# Side chains at the interface of a minibinder and a bacterial VOC domain

The target is a bacterial VOC domain-containing protein.

Target sequence: MKLNHIHVGVCDLTAALEWLDRVWKLKPQFHNERMATISFGSFILILDAAEVDSPATIGFESDDCDRDFKAVLERGAVALESPGNKAWGARAAYIQGPGKLKFEIEGPLG

Starting binder: MEDLEKIRKKAENILESIENKELDDEDIMKLIHRIIRLIPDLDDDKLLEMLNKAEDEDLSYKEKKEIIQEIIEIMIESIKRQN

Modelled complex:
């Protein structure tokens, strides 16, 4: 599996983008009133406007979502959502990480 | 290293997945996220303008879906021309 994206909801998208520009000199490759994406080359940071700040989700790209989901459960991961085909053309599963971190495993349709 | 053929197959899978589906607001957002992750160098002004238009609140979800389908079709055709 390879890190593909990090997704977080923020209650003030404009302030988040201003902070990232000021502190890290990061500018979005795409943004509107609802979302912004910032490229780090091999992965992107996705910020969604939300009513409240949300925990970050670390997204892994997998060649086989079900196989990798099974493997992490065998190593003691706690499932939030079992593999399922999504409207956006991928098969995804979700795992509770340490603290408030969440993980997504995303791969080809099943 | 992202193989162009792999990107094309992923894009085709998206078109197939949404062909006969009614999409809601969250589906549109997730599709835009997915499309952006597939484009290795998102610096095409036309493509960025189309992505932003897909989020226009005055459009119906059917109209937004049609724009998303057009974006994906443009991506697929671009990859085919490079092969």
């Amino acid at each position: 599996m390879k890190l593909n994206h990090i997704h977080v909801g923020v209650c003030d998208l404009t302030a988040a983008l201003e902070w990232l520009d000021r502190v890290w000199k990061l500018k979005p490759q795409f943004h509107n009133e609802r979302m912004a994406t910032i490229s780090f080359g091999s992965f992107i940071l996705i910020l969604d406007a939300a009513e409240v700040d949300s925990p970050a989700t670390i997204g892994f790209e997998s060649d086989d979502c079900d196989r990798d989901f099974k493997a992490v459960l065998e190593r003691g991961a706690v499932a939030l959502e079992s593999p399922g085909n999504k409207a956006w053309g991928a098969r995804a599963a979700y795992i509770q990480g340490p603290g408030k971190l969440k993980f997504e495993i995303e791969g080809p349709l099943g | 290293m992202e193989d162009l053929e792999k990107i094309r197959k992923k894009a085709e899978n998206i078109l197939e997945s949404i062909e006969n589906k009614e999409l809601d607001d969250e589906d549109i957002m997730k599709l835009i996220h997915r499309i952006i992750r597939l484009i290795p160098d998102l610096d095409d002004d036309k493509l960025l303008e189309m992505l932003n238009k897909a989020e226009d609140e005055d459009l119906s979800y059917k109209e937004k879906k049609e724009i998303i389908q057009e974006i994906i079709e443009i991506m697929i055709e671009s990859i085919k021309r490079q092969n």

Every structure described here is computed, and each gain, loss or neutral effect is an estimate, not a measurement.

## The central helix and the following loop

The first candidate is M29K+L31I, and its predicted effect is positive. On the binder's second helix, K29 keeps methionine's contacts with target R34, M35 and D48 while adding a salt bridge to D48. I31 rests against target W88, as leucine did. The new charge pair is a plausible reason, though the substitutions are not tested separately. Both enter the baseline.

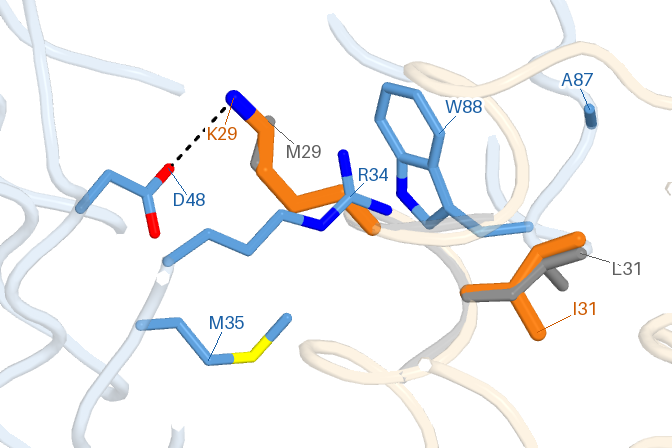
M29K+L31I near target R34, M35, D48 and W88, with old side chains gray, new ones orange and target residues blue. Dashes in these pictures mark polar contacts in a single prediction; the discussion ignores those that don't recur across predictions.

L42R leaves the modelled interface about as good as before. This loop position trades contact with target Q29 for a hydrogen bond to target S39, while binder R37 loses its bond to target H5. The changes may offset each other, and L42 stays.

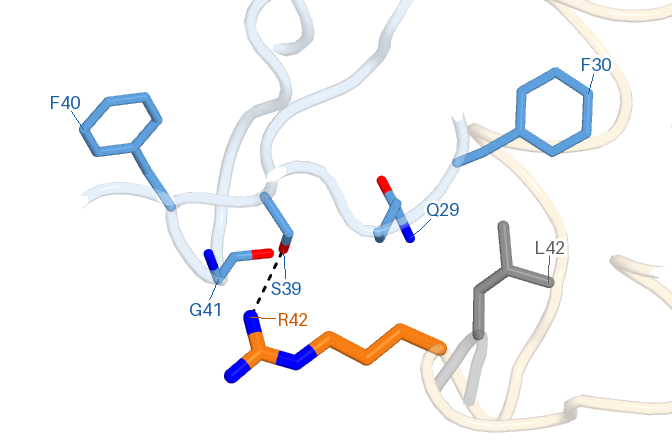
L42R with target Q29, F30 and S39.

## The flanking helices

For N13E+L48F, the predicted effect is neutral. On the binder's first helix, E13 touches target L109 just as asparagine did. On the third, F48 reaches target Q29 as well as F30, but the broader contact brings no evident benefit. Neither is kept.

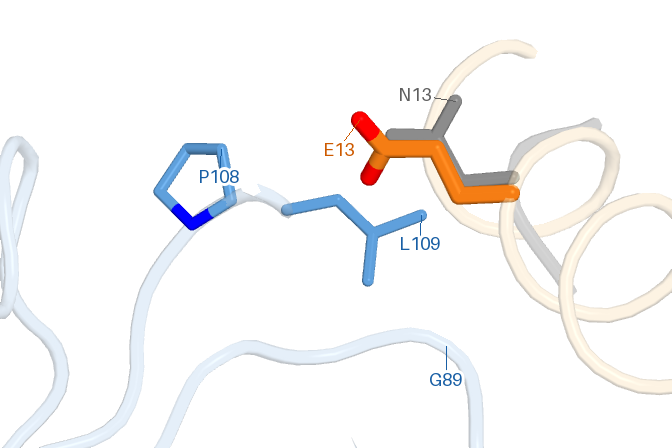
N13E beside target G89, P108 and L109.

S17N+E55F also makes little difference to the prediction. Where serine only grazed the target, N17 hydrogen-bonds to the backbone of target K86 and A87. F55 gives up a salt bridge to target R34 and gains contact with target F30. Meanwhile, binder N13 and K21 lose their contacts with target L109 and A87, respectively. The baseline stands.

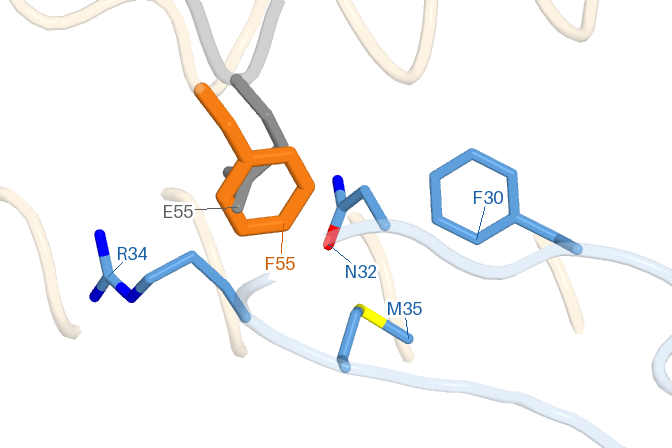
E55F among target F30, N32, R34 and M35.

With L48Q, the modelled interface holds steady. Glutamine replaces leucine's nonpolar contact with target F30 by a hydrogen bond to the backbone of target Q29, apparently an even exchange. It is not adopted.

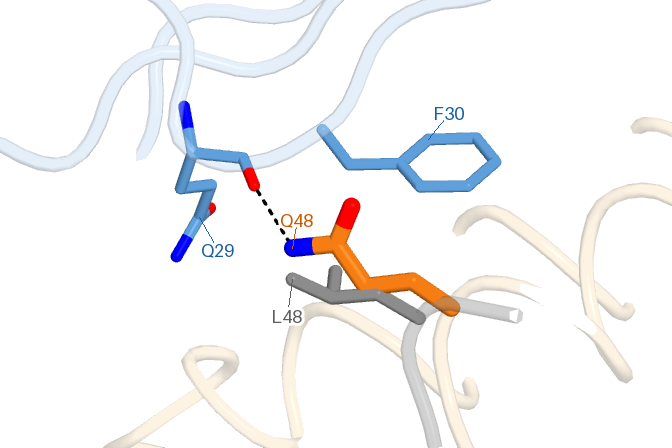
L48Q next to target Q29 and F30.

L48R is likewise neutral in the prediction. Arginine only brushes target Q29 and F30, while binder L42 picks up contact with F30. Position 48 seems to tolerate quite different chemistries, and it remains leucine.

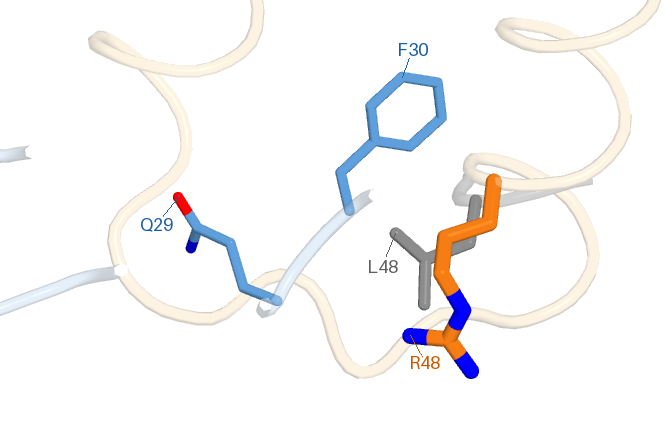
L48R alongside target Q29 and F30.

## Around the target's W88 loop

Next comes K30M, and the modelled interface improves. Both side chains lie against target W88, but methionine offers the indole ring a flexible, nonpolar partner with no charge to keep hydrated, which may explain the gain. Binder N13, S17 and H33 also gain contacts with target G89, A87 and H7, respectively. M30 joins the baseline.

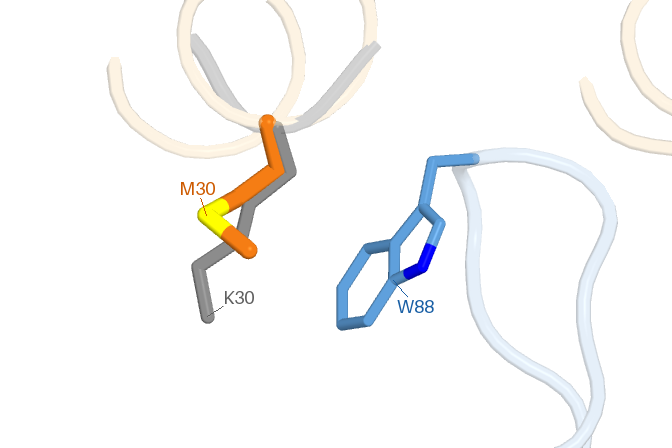
K30M against target W88.

S17N alone has a negative predicted effect. Asparagine again bonds to the backbone of target K86 and A87, but binder N13 loses target G89 and L109, and binder K21 loses target A87. The larger side chain may gain its hydrogen bonds at its neighbours' expense. Serine is retained.

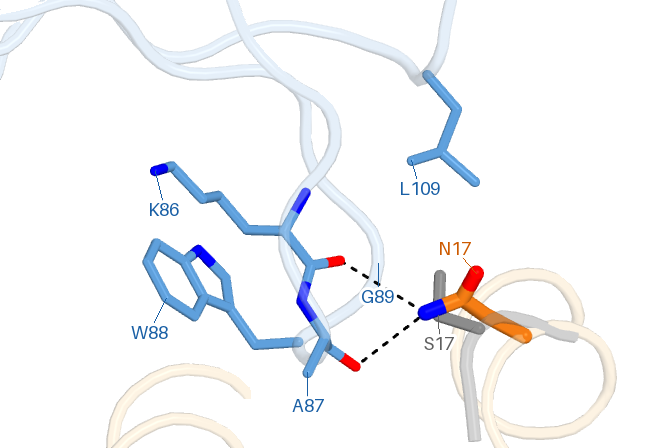
S17N beside target K86, A87, G89 and L109.

With S17M+L51Y, the modelled interface deteriorates sharply. M17 meets target L109 instead of A87, and binder N13 and K21 again lose contacts. Y51 stays against target F30, as leucine did. Crowding at position 17 would fit the asparagine results, but the bulkier tyrosine could contribute too. Both are dropped.

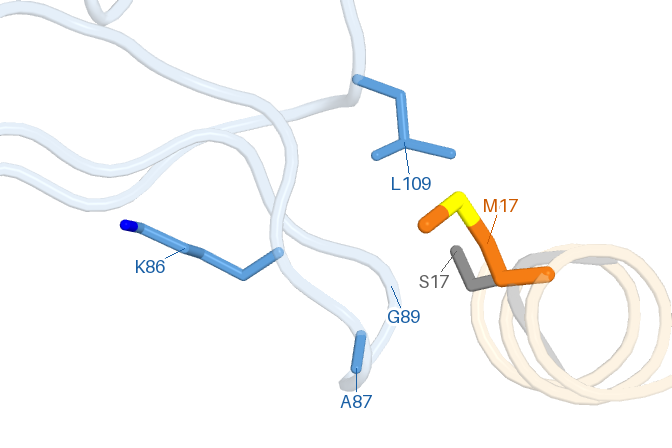
S17M near target K86, A87, G89 and L109.

N13E by itself produces no real predicted change. Glutamate exchanges contact with target G89 for P108 and hydrogen-bonds to the backbone of target L109. The extra bond brings no clear advantage, so N13 remains.

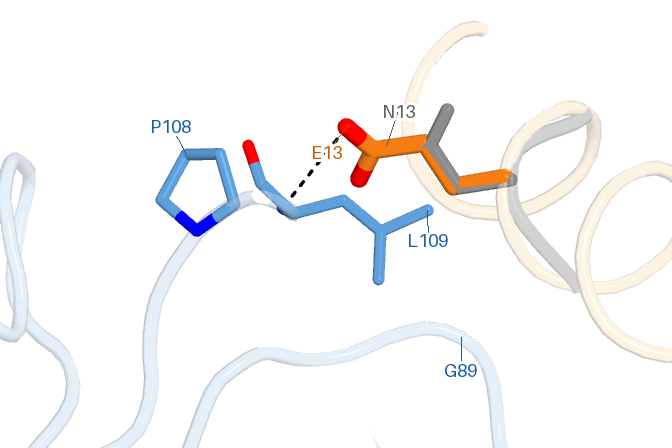
N13E with target G89, P108 and L109.

## Charge pairs and the F30 patch

The predicted effect of D25Q+L51V is negative. Binder D25 had a salt bridge and a backbone hydrogen bond with target R34, whereas glutamine finds no lasting partner. The smaller V51 still reaches target F30, but binder K29 loses packing against target M35 and D48. Either substitution could be responsible, and neither is carried forward.

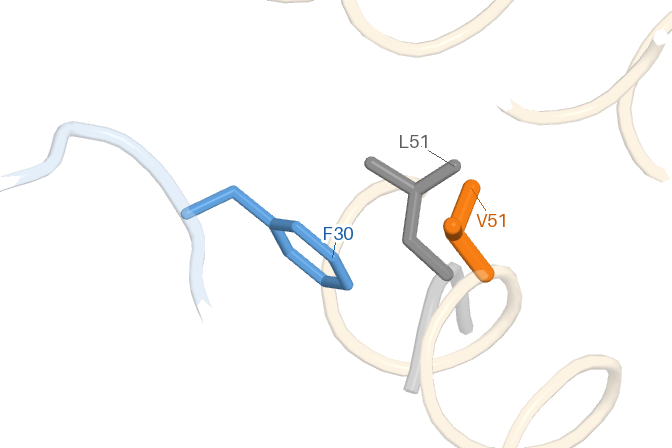
L51V next to target F30.

Under K10L+I32V, the modelled interface deteriorates. Leucine touches target P108 but cannot keep binder K10's salt bridge to target E61. V32 still meets target M35, with less nonpolar surface to offer. New salt bridges elsewhere, including binder R34 to target E61, apparently do not compensate. The pair is set aside.

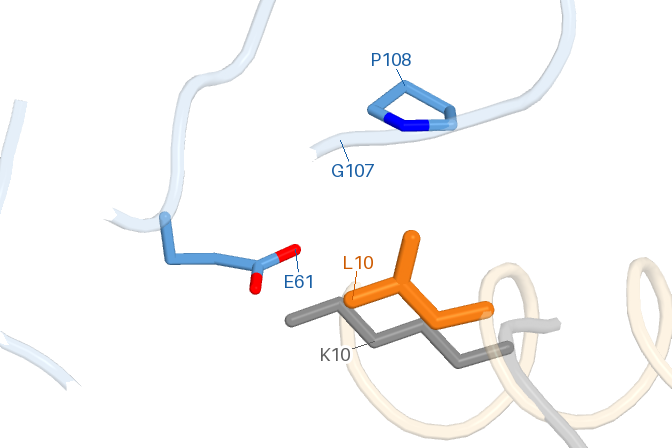
K10L near target E61, G107 and P108.

I28K+N52D has a strongly negative predicted effect. In the baseline, binder I28 only skims target R34, and binder N52 lies against target F30. The candidate cannot be placed reliably on the target, so its contacts offer no explanation. The new charges might disturb the binder's fold or the interface, and both are discarded.

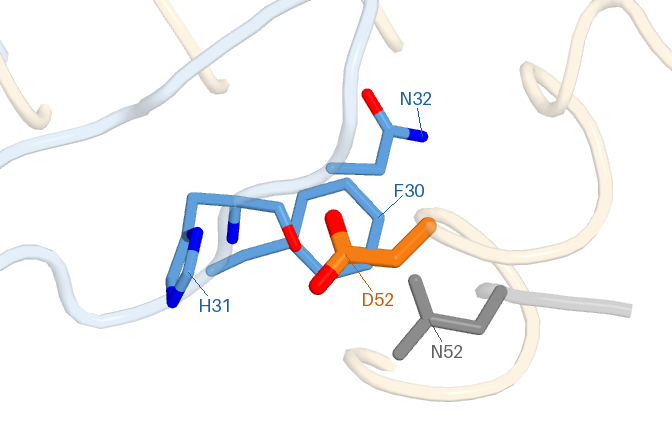
N52D, with the variant laid onto the earlier design's pose, near target F30, H31 and N32.

I36L leaves the prediction essentially level. On the central helix, leucine covers target F30 and T37 as isoleucine did, and the backbone of binder I39 and P40 gains hydrogen bonds to target Q29. Either nonpolar shape seems adequate, and I36 stays.

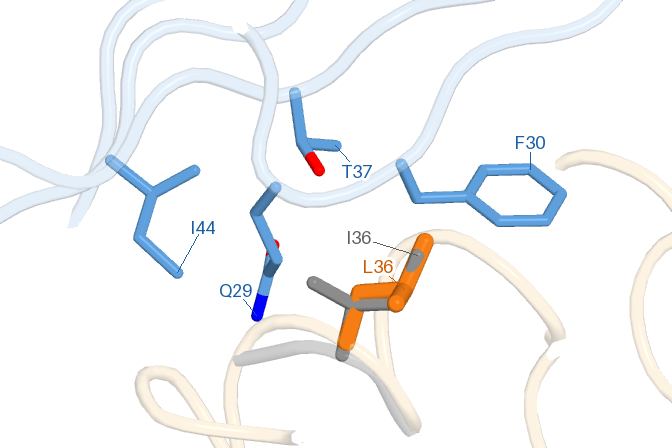
I36L among target Q29, F30, T37 and I44.

E55F, now on its own, has a positive predicted effect. The salt bridge to target R34 gives way to an aromatic ring nestled against target F30, R34 and M35, and binder N52 gains a hydrogen bond to target N32. Covering this largely nonpolar patch seems worth more than the charge pair. S17N may have masked the benefit earlier, although the baseline was different then. F55 is carried forward.

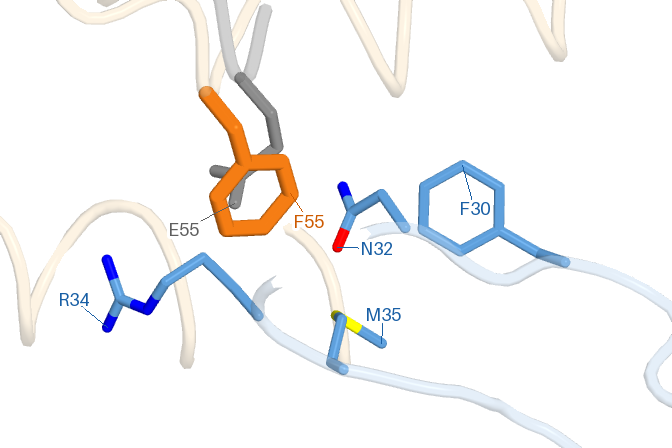
E55F beside target F30, N32, R34 and M35.

## Along the central helix and its neighbours

With P40L, the modelled interface deteriorates. This binder loop proline had no persistent target contact, while leucine reaches target Q29 and I44. Binder K21 loses target A87, but other contacts appear, so the contacts alone do not explain the result. Proline's rigid ring may help shape the loop, and it is retained.

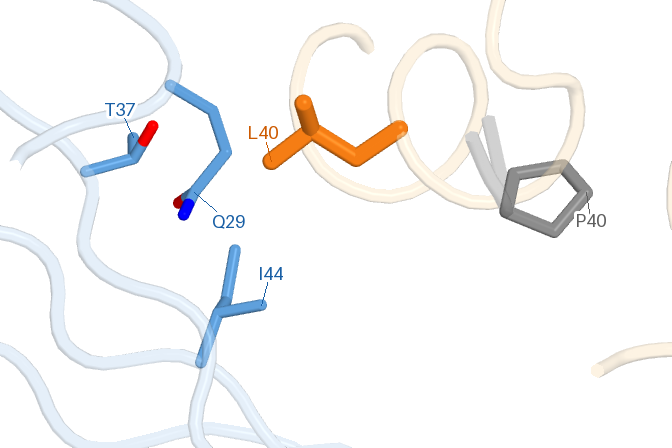
P40L, with the old binder laid onto the new pose, near target Q29, T37 and I44.

For R34S+L42A, the predicted effect is negative by a wide margin. Binder R34 lay along target W88 and formed a salt bridge with target E106. Serine still touches W88 and bonds to its backbone, but the bridge is gone, and A42 hardly reaches target Q29. Losing the arginine is a likely cause, though it is not isolated. Neither substitution is kept.

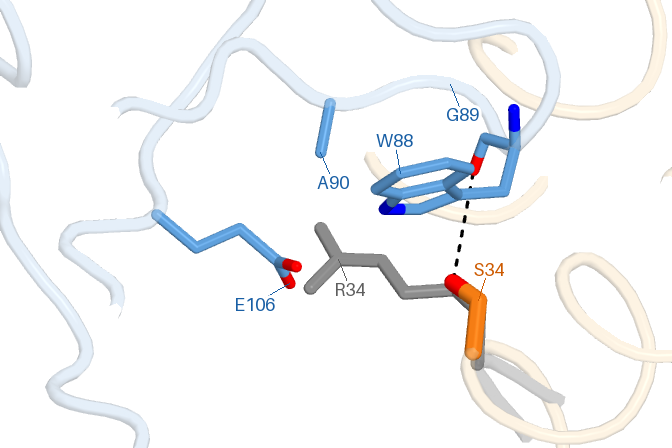
R34S with target W88, G89, A90 and E106.

N13E+I31A also makes the modelled interface deteriorate markedly. E13 keeps target L109 but loses G89, and A31 still touches target W88, with only a methyl group. Since N13E was neutral earlier, suspicion falls on the alanine, which may leave the tryptophan poorly supported. The baseline is unchanged.

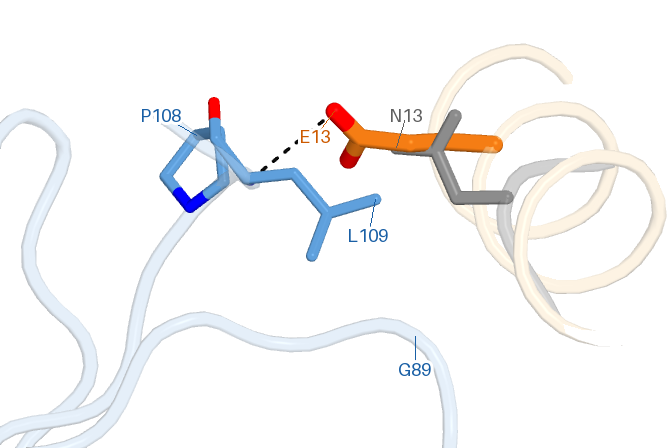
N13E near target G89, P108 and L109.

N13E alone, on this same baseline, has a neutral predicted effect. Glutamate again touches target L109 without G89, and is not adopted. This strengthens the inference that I31A drove the preceding decline.

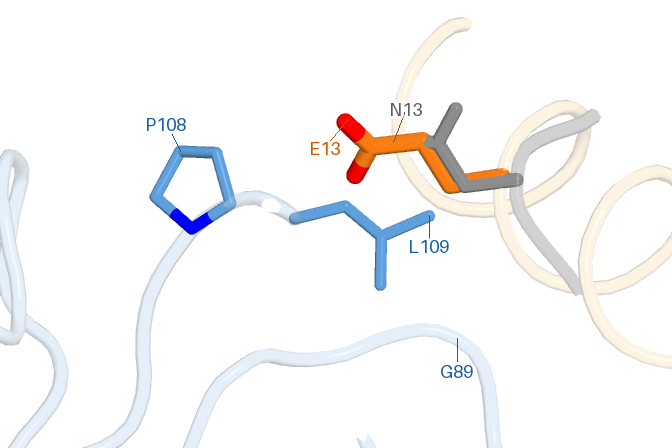
N13E alongside target G89, P108 and L109.

## What the target wants

The best design carries M29K+K30M+L31I+E55F. Its modelled interface is far better than the starting one and is predicted with confidence.

Final binder: MEDLEKIRKKAENILESIENKELDDEDIKMIIHRIIRLIPDLDDDKLLEMLNKAFDEDLSYKEKKEIIQEIIEIMIESIKRQN

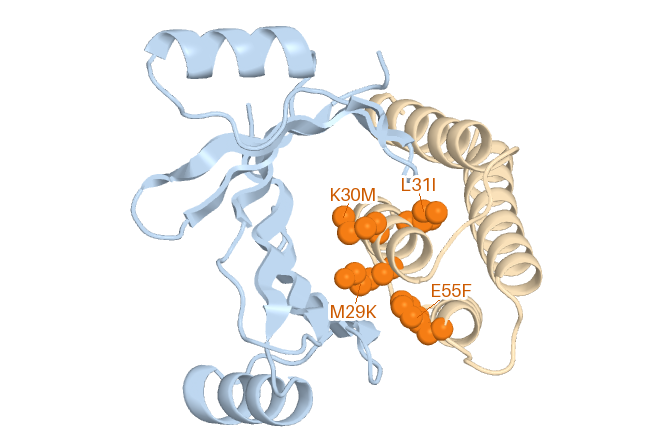
The whole final complex, with the target pale blue, the binder pale orange and side chains that differ from the start as orange spheres.

The predictions favor substantial nonpolar side chains around two target aromatics. Target W88 takes methionine at binder position 30 and isoleucine at 31. Target F30 is surrounded by binder I36, L48, L51, N52 and F55, with phenylalanine preferred over glutamate at 55.

They also favor polar partners for the target's acids: binder K29 and H33 at target D48, binder R34 and R37 at target E106, and binder K10 at target E61. R37 also hydrogen-bonds to target N4 and H5. These roles rest on modelled contacts and combined substitutions, and H33 and R37 were never varied.

Binder positions 13 and 48 accept the alternatives tried, as do 36 with leucine and 42 with arginine, without a predicted gain. The predictions favor keeping a small serine at 17 and proline at 40. With less certainty, they argue against shrinking binder I31 or R34, removing the charge at 10 or 25, or adding charges at 28 and 52 together. An added hydrogen bond or contact is not enough by itself, particularly when neighbouring residues lose theirs.